Fitting a nanobody to the helix and strand of a thioredoxin

A surface that mixes greasy and charged side chains asks two things of a binder: cover the hydrocarbon closely, and give any polar group that loses its water a new partner. This site on a thioredoxin from Anaerolineales is such a surface, with leucines, aromatic rings and acidic residues spread over a helix, a strand and the loop between them. All structures and outcomes here come from model predictions, and none from experiment.

The target sequence: MQTAPINVTNETVETAVLQANLPVLLDFWADWCPPCKMISRWLDKIAPDYANQLIIAKVDVTHDRTVADQFDVRSMPTLLWLVNGKVKYRLVEEFNEAELRTLLDSLLQDNMSTHNE

The starting nanobody: QVQLQESGGGLVQAGGSLRLSCTYSGQTSSIKLMGWFRQAPGKERETVATIFLRYGLTQYADAVKGRFTISRDNAKDTVYLEMNSLKPEDTAVYYCASSRSLLLNAEYANWGQGTQVTVSS

Predicted structure:
């Protein structure tokens, strides 16, 4: 049971994100990005409520942008929603907790309607 | 101030289709969420479908999933509701509304005047 966000690096992104069997919310953050760190804290808080429905994955880009470059992440904060290894949405807001919950619930509903690819 | 104008309502037989349009104008850069709502006689107004304008992410009431599609054309400042497989229970006045919030349960500050949709058996 996944009850906490996972940390993803260049060595793990293939298996943890691209080959995941659940939707992935990919959170890019850095020490120099206070809004990114706030979003990451909100994700820590809400993650147990989404166990077994999606994977919350965090990428620290403070010292290594390899994963961010792979996904063409140009601005921060950025969250990516992936289904079957493909980026469906790029979310570029400074979300609070309520907004994150609203978006995640909406993304999960959207994923159910698009399973027939 | 945001102004909204609906069009496209009418009378249609069960199983038929209609497309509603909502053109928005004014201070439109503040709009984050738009939606279609409906009110049948003697019932409370209910959400039909919503769309996050920036992301194109959509949400639907259970009663309309698979039959209705909300979409946007940001170049024309227009949101659409494509209604297929219409049923008599879809008969209502349909309203377009906009919000400056990303929260689905936030108050929608701007409303259109409504357009009647009548589905006959």
């Amino acid at each position: 049971m996944q009850t906490a966000p996972i940390n993803v690096t260049n060595e793990t992104v293939e298996t943890a994100v691209l080959q995941a069997n659940l939707p992935v919310l990919l959170d890019f953050w850095a020490d120099w990005c206070p809004p990114c760190k706030m979003i990451s804290r909100w994700l820590d808080k809400i993650a147990p409520d989404y166990a077994n429905q999606l994977i919350i994955a965090k990428v620290d880009v403070t010292h290594d942008r390899t994963v961010a470059d792979q996904f063409d992440v140009r601005s921060m904060p950025t969250l990516l929603w992936l289904v079957n290894g493909k980026v469906k949405y790029r979310l570029v807001e400074e979300f609070n907790e309520a907004e994150l919950r609203t978006l995640l619930d909406s993304l999960l509903q959207d994923n159910m309607s698009t399973h027939n690819e | 101030q945001v102004q909204l104008q609906e069009s496209g309502g009418g009378l249609v037989q069960a199983g038929g289709s209609l497309r509603l349009s909502c053109t928005y104008s004014g201070q439109t850069s503040s709009i984050k969420l738009m939606g279609w709502f409906r009110q049948a006689p003697g019932k409370e107004r209910e959400t039909v479908a919503t769309i996050f304008l920036r992301y194109g992410l959509t949400q639907y009431a259970d009663a309309v999933k698979g039959r209705f599609t909300i979409s946007r054309d940001n170049a024309k400042d227009t949101v659409y509701l494509e209604m297929n497989s219409l049923k008599p229970e879809d008969t209502a006045v349909y309203y377009c509304a906009s919000s400056r919030s990303l929260l689905l349960n936030a108050e929608y500050a701007n409303w259109g005047q409504g357009t009647q949709v009548t589905v006959s058996s």

Residues are numbered sequentially along each chain, without an antibody numbering scheme. At the start, the nanobody's K32 in CDR1 and R54 in CDR2 form salt bridges with target E93. Also in CDR2, Y55 lies against target L91 and E93, while F52, L57 and Q59 meet the helix. CDR3 lays L102, L103 and L104 around the beginning of that helix. This design is the current lead, from which the first candidate is built.

When L to Q at position 103 and L to Y at position 104 are introduced, predicted binding declines. The leucines rested against target A98, E99 and T102, and the candidate has no reliable pose. A polar amide and a broad ring may suit that patch less well than compact hydrocarbon.

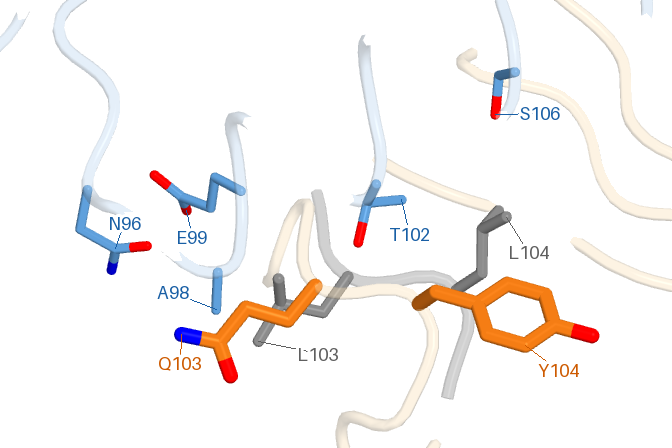
L to Q at 103 and L to Y at 104 near target A98, E99 and T102, with old side chains gray, new ones orange and target residues blue. Throughout, dashed lines are the polar contacts of just the one model drawn; the description keeps to bonds found in a majority of the models.

Introduced into the current lead, T to P at position 58 and L to I at position 104 produce a large predicted gain. Isoleucine keeps the contact with target T102, and proline only grazes the helix end. Elsewhere, the nanobody's Y55 gains a hydrogen bond to the backbone of target V92, and its framework residues Y60 and K65 reach target Q109. Proline restricts the backbone and may help seat this stretch, though the two effects cannot be separated. This becomes the current lead.

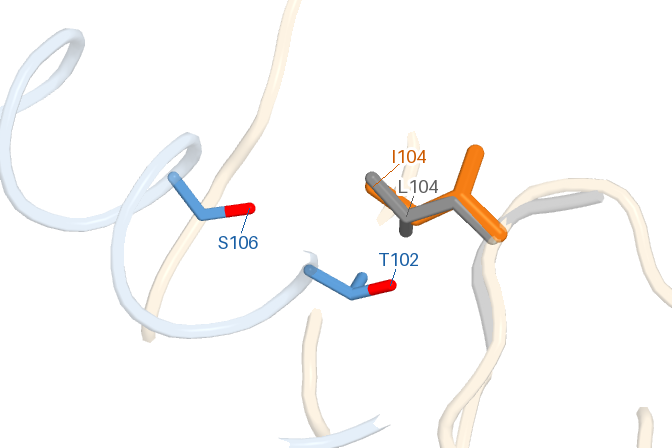
L to I at 104 beside target T102 and S106.

Modelling P to T at position 58, I to L at position 104 and A to D at position 109 suggests much poorer binding. The previous substitutions are undone, and the framework loses its hold on target Q109, which fits the idea that they support that contact. Binder position 109 has no lasting contact with the target either way, but an indirect effect is possible.

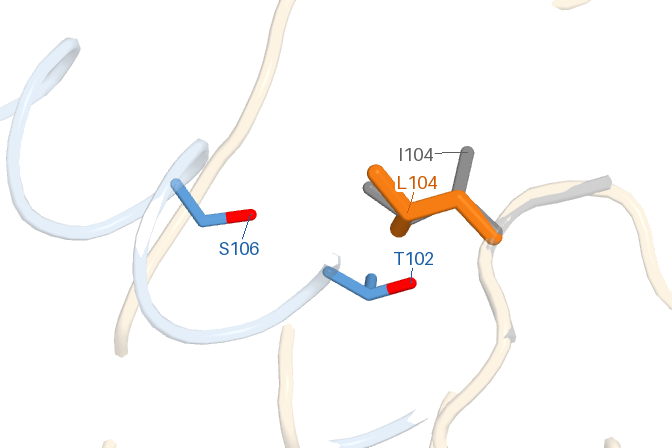
I to L at 104 beside target T102 and S106.

With F to N at position 52, Y to L at position 55 and P to Y at position 58 in place, predicted binding is far weaker. No dependable pose emerges. Likely costs include the rings that covered target L103 and the strand, and the tyrosine's hydrogen bond to target V92.

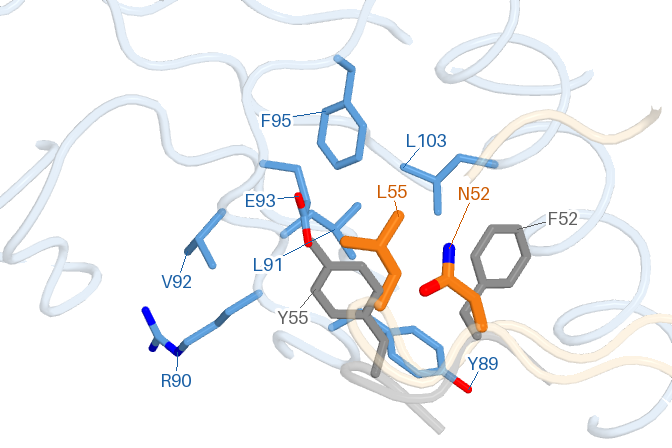
Y to L at 55 and F to N at 52, overlaid on the lead's pose near target L91, V92, E93 and L103.

When K to N at position 32, L to Y at position 57 and L to F at position 102 are introduced, predicted binding falls sharply. The model cannot place this candidate with confidence. Asparagine cannot replace lysine's salt bridge to target E93, and rings may crowd the spaces the leucines filled, by target Y89 and L107 and by target F95.

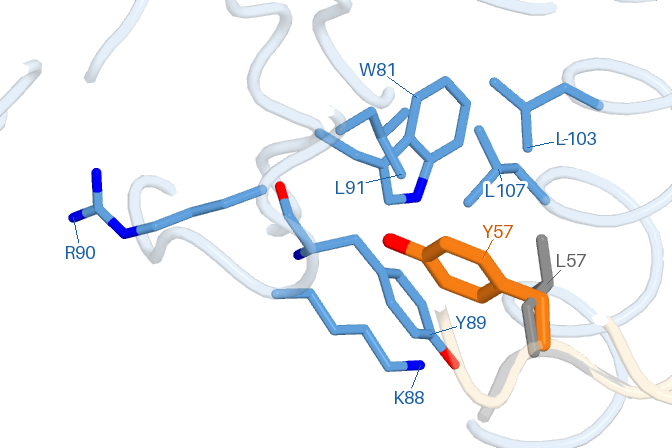
L to Y at 57, overlaid on the lead's pose near target Y89, L103 and L107.

Introduced together, F to R at position 52, Y to F at position 55 and L to V at position 103 produce a large predicted loss. The pose is uncertain, but arginine would bring charge against greasy target L103, phenylalanine lacks tyrosine's hydroxyl, and valine has less reach toward target A98.

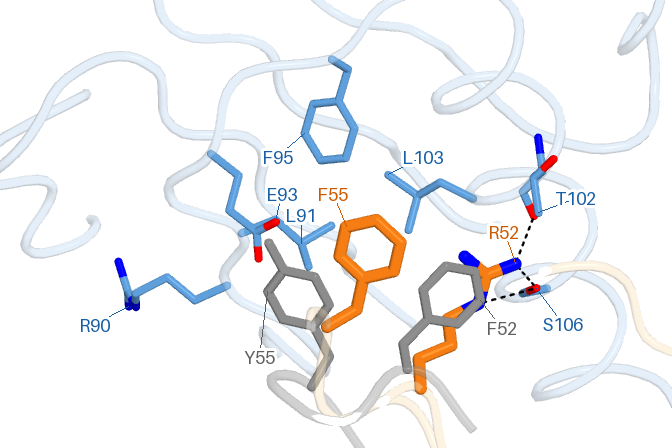
Y to F at 55 and F to R at 52 near target L91, E93, T102 and L103.

Modelling R to S at position 54, Y to T at position 55 and I to F at position 104 suggests much poorer binding. No convincing complex forms. The short replacements in CDR2 give up a salt bridge to target E93 and the ring along the strand, plausibly loosening that side of the interface.

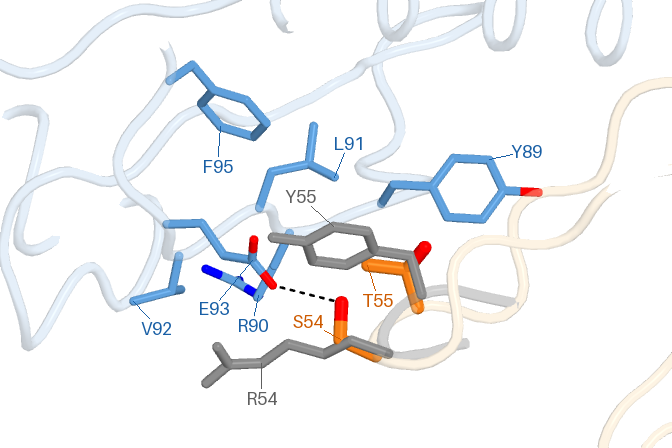
Y to T at 55 and R to S at 54 near target R90, L91, V92 and E93.

With L to Y at position 57, L to F at position 103 and I to M at position 104 in place, predicted binding is far weaker. Branched side chains along the helix give way to rings and a flexible methionine. They may fit poorly, although without a trustworthy pose no clash can be identified.

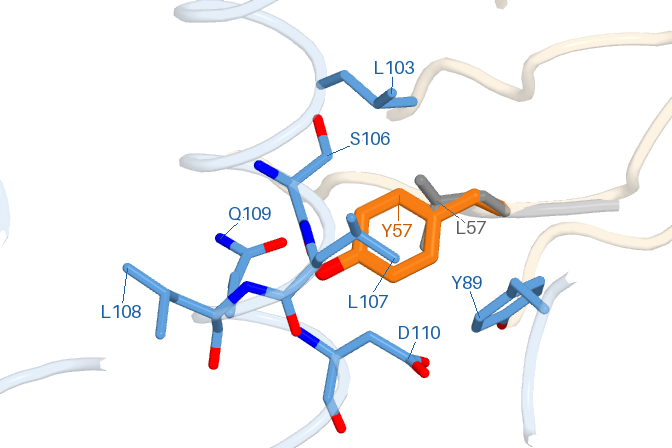
L to Y at 57, overlaid on the lead's pose near target Y89, S106, L107 and D110.

When F to Y at position 52, L to I at position 53 and L to I at position 57 are introduced, predicted binding improves. Y52 still covers target L103 and adds hydrogen bonds to that residue's backbone and to target T102, a plausible source of the gain. I57 stays against target Y89, S106 and L107, while the contact with target D110 passes to P58. Position 53 makes no regular contact before or after. All three substitutions carry forward as the current lead.

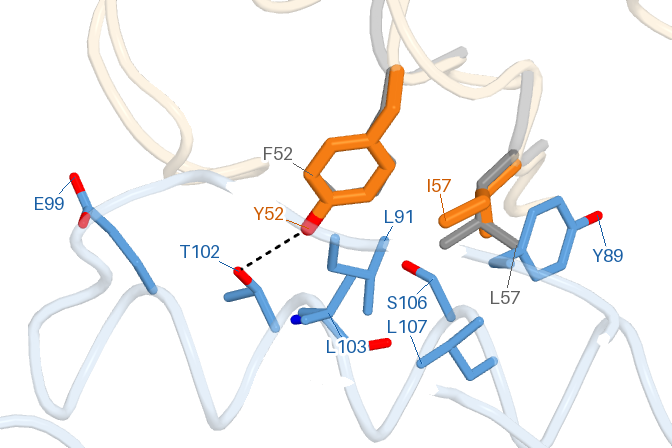
L to I at 57 and F to Y at 52 near target Y89, T102, L103 and L107.

Introduced into the current lead, Y to W at position 52 and I to L at position 57 produce a large predicted loss. Tryptophan reaches target F95 but makes neither of tyrosine's hydrogen bonds, and leucine regains target D110. Touching more residues need not help. Since earlier leads carried L57, the bulky indole is the likelier cause.

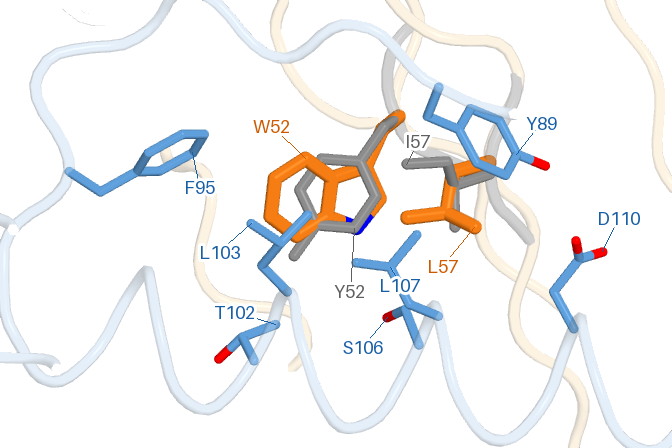
I to L at 57 and Y to W at 52 near target Y89, F95, T102 and L103.

Modelling R to E at position 54 and Y to I at position 55 suggests much poorer binding. The pose is unresolved. Glutamate would put a negative charge where arginine paired with target E93, and isoleucine's side chain cannot make tyrosine's hydrogen bonds.

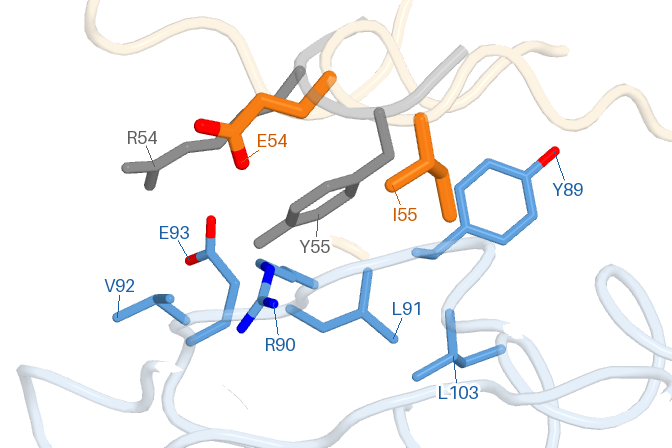
Y to I at 55 and R to E at 54 near target L91, V92 and E93.

With K to G at position 32, P to F at position 58 and L to F at position 103 in place, predicted binding is far weaker. The candidate finds no clear placement. Glycine removes a salt bridge to target E93, while the rings replace smaller groups that sat against target D110 and against target A98 and E99. Any of these could be responsible.

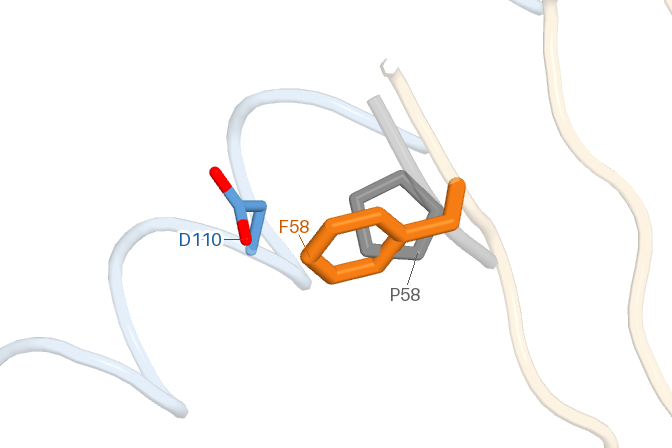
P to F at 58, overlaid on the lead's pose beside target D110.

When Y to M at position 52, Y to R at position 55 and L to F at position 102 are introduced, predicted binding drops steeply. The tyrosines supplied flat surfaces and hydrogen bonds to helix and strand alike. Flexible chains may be poor stand-ins, even with arginine near target E93, but the pose is too doubtful to say.

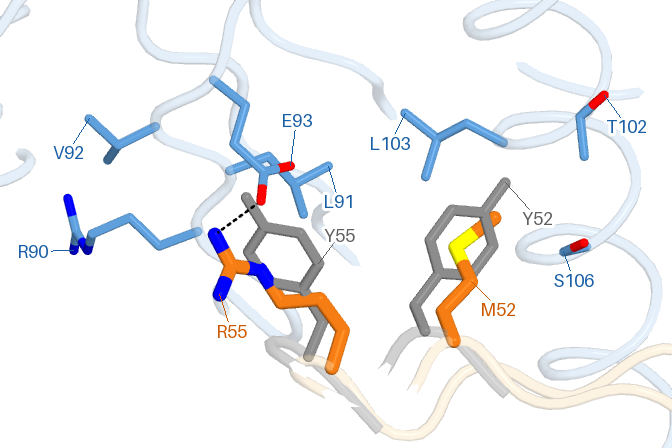
Y to R at 55 and Y to M at 52 near target R90, E93, T102 and L103.

Introduced together, L to G at position 102 and L to V at position 103 produce a large predicted loss. Valine still meets target A98 and E99. Glycine, however, abandons the packing against target E93, F95 and E99, and its backbone hydrogen bond goes to target E99 instead of T102. The nanobody's Y52 also loses its bond to target T102. New links from K32 to target E99 and from R54 to target V92 apparently cannot make up for the missing hydrocarbon.

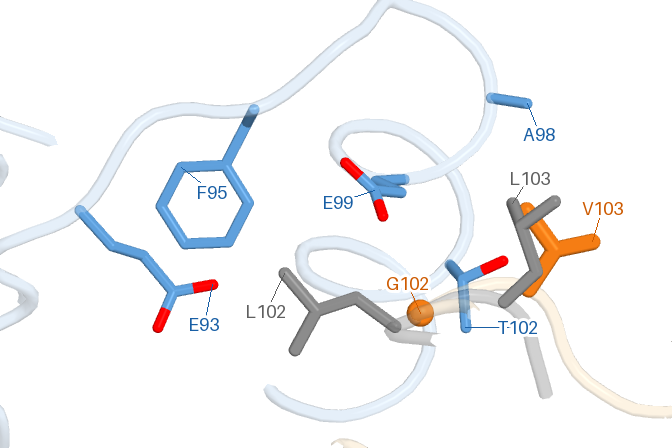
L to G at 102 and L to V at 103 near target E93, F95, A98 and E99.

Modelling Y to F at position 52, R to I at position 54 and Y to P at position 55 suggests much poorer binding. No credible pose results. Earlier leads tolerated F52, so suspicion falls on the lost charge beside target E93 and on proline replacing the ring along the strand.

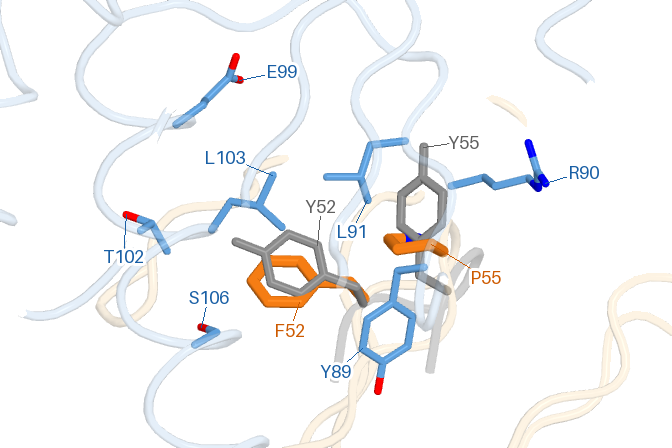
Y to P at 55 and Y to F at 52 near target R90, L91, T102 and L103.

With Y to Q at position 55, L to F at position 102 and I to T at position 104 in place, predicted binding is far weaker. The model settles on no firm arrangement. Glutamine can hydrogen bond but lacks tyrosine's broad face against target R90 and L91, and phenylalanine may be too large beside target F95.

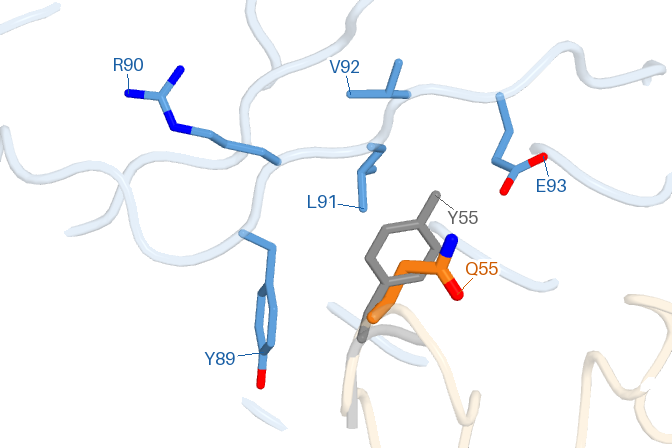
Y to Q at 55 near target R90, L91, V92 and E93.

When Y to T at position 52 and I to T at position 104 are introduced, predicted binding holds about steady. T52 only brushes target L103, without tyrosine's hydrogen bonds, and T104 leaves target T102. The nanobody's Y55 gains target F95, while Q59 and L102 lose some packing. The contacts do not explain why so little changes, but they suggest that neither Y52 nor I104 is indispensable. The current lead stays.

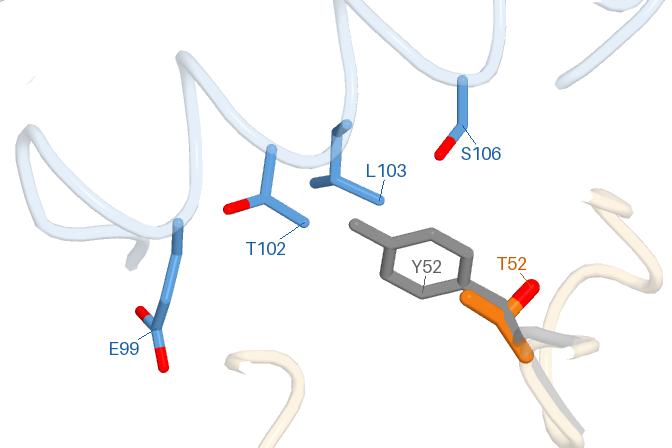
Y to T at 52 near target T102, L103 and S106.

The best design overall is the ninth candidate, carrying Y52, I53, I57, P58 and I104. It has a confidently modelled interface and is predicted to bind far better than the start.

Its sequence: QVQLQESGGGLVQAGGSLRLSCTYSGQTSSIKLMGWFRQAPGKERETVATIYIRYGIPQYADAVKGRFTISRDNAKDTVYLEMNSLKPEDTAVYYCASSRSLLINAEYANWGQGTQVTVSS

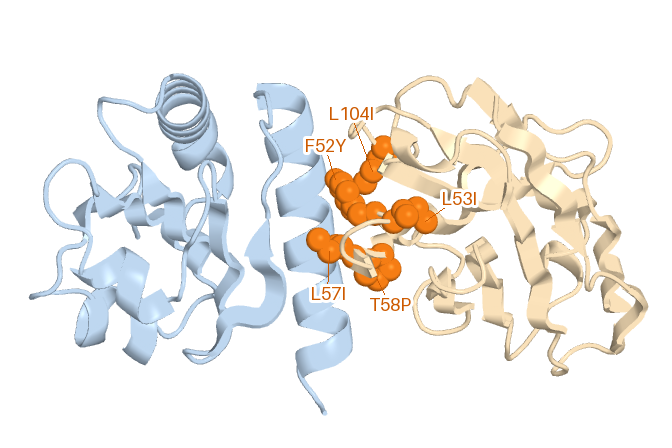
The final complex, with the target pale blue, the nanobody pale orange and side chains that differ from the start as orange spheres.

The predictions favor positive charges at binder positions 32 and 54 to meet target E93, and tyrosine at 55 to cover the strand and hydrogen bond to target V92 and E93. Every candidate that replaces that tyrosine loses a reliable pose, though each also carries other substitutions. Along the helix, they favor branched hydrocarbon at binder positions 57, 102 and 103, with proline at 58 and Q59, Y60 and K65 holding the helix end around target S106 and Q109. Tyrosine at 52 and isoleucine at 104 suit the area around target T102, although a pair of threonines does about as well.

The changes to avoid, judging from these combinations, are removing or reversing the charges near target E93, putting rings at binder positions 57, 58 or 102 to 104, placing tryptophan at 52, and trimming the leucines at 102 and 103.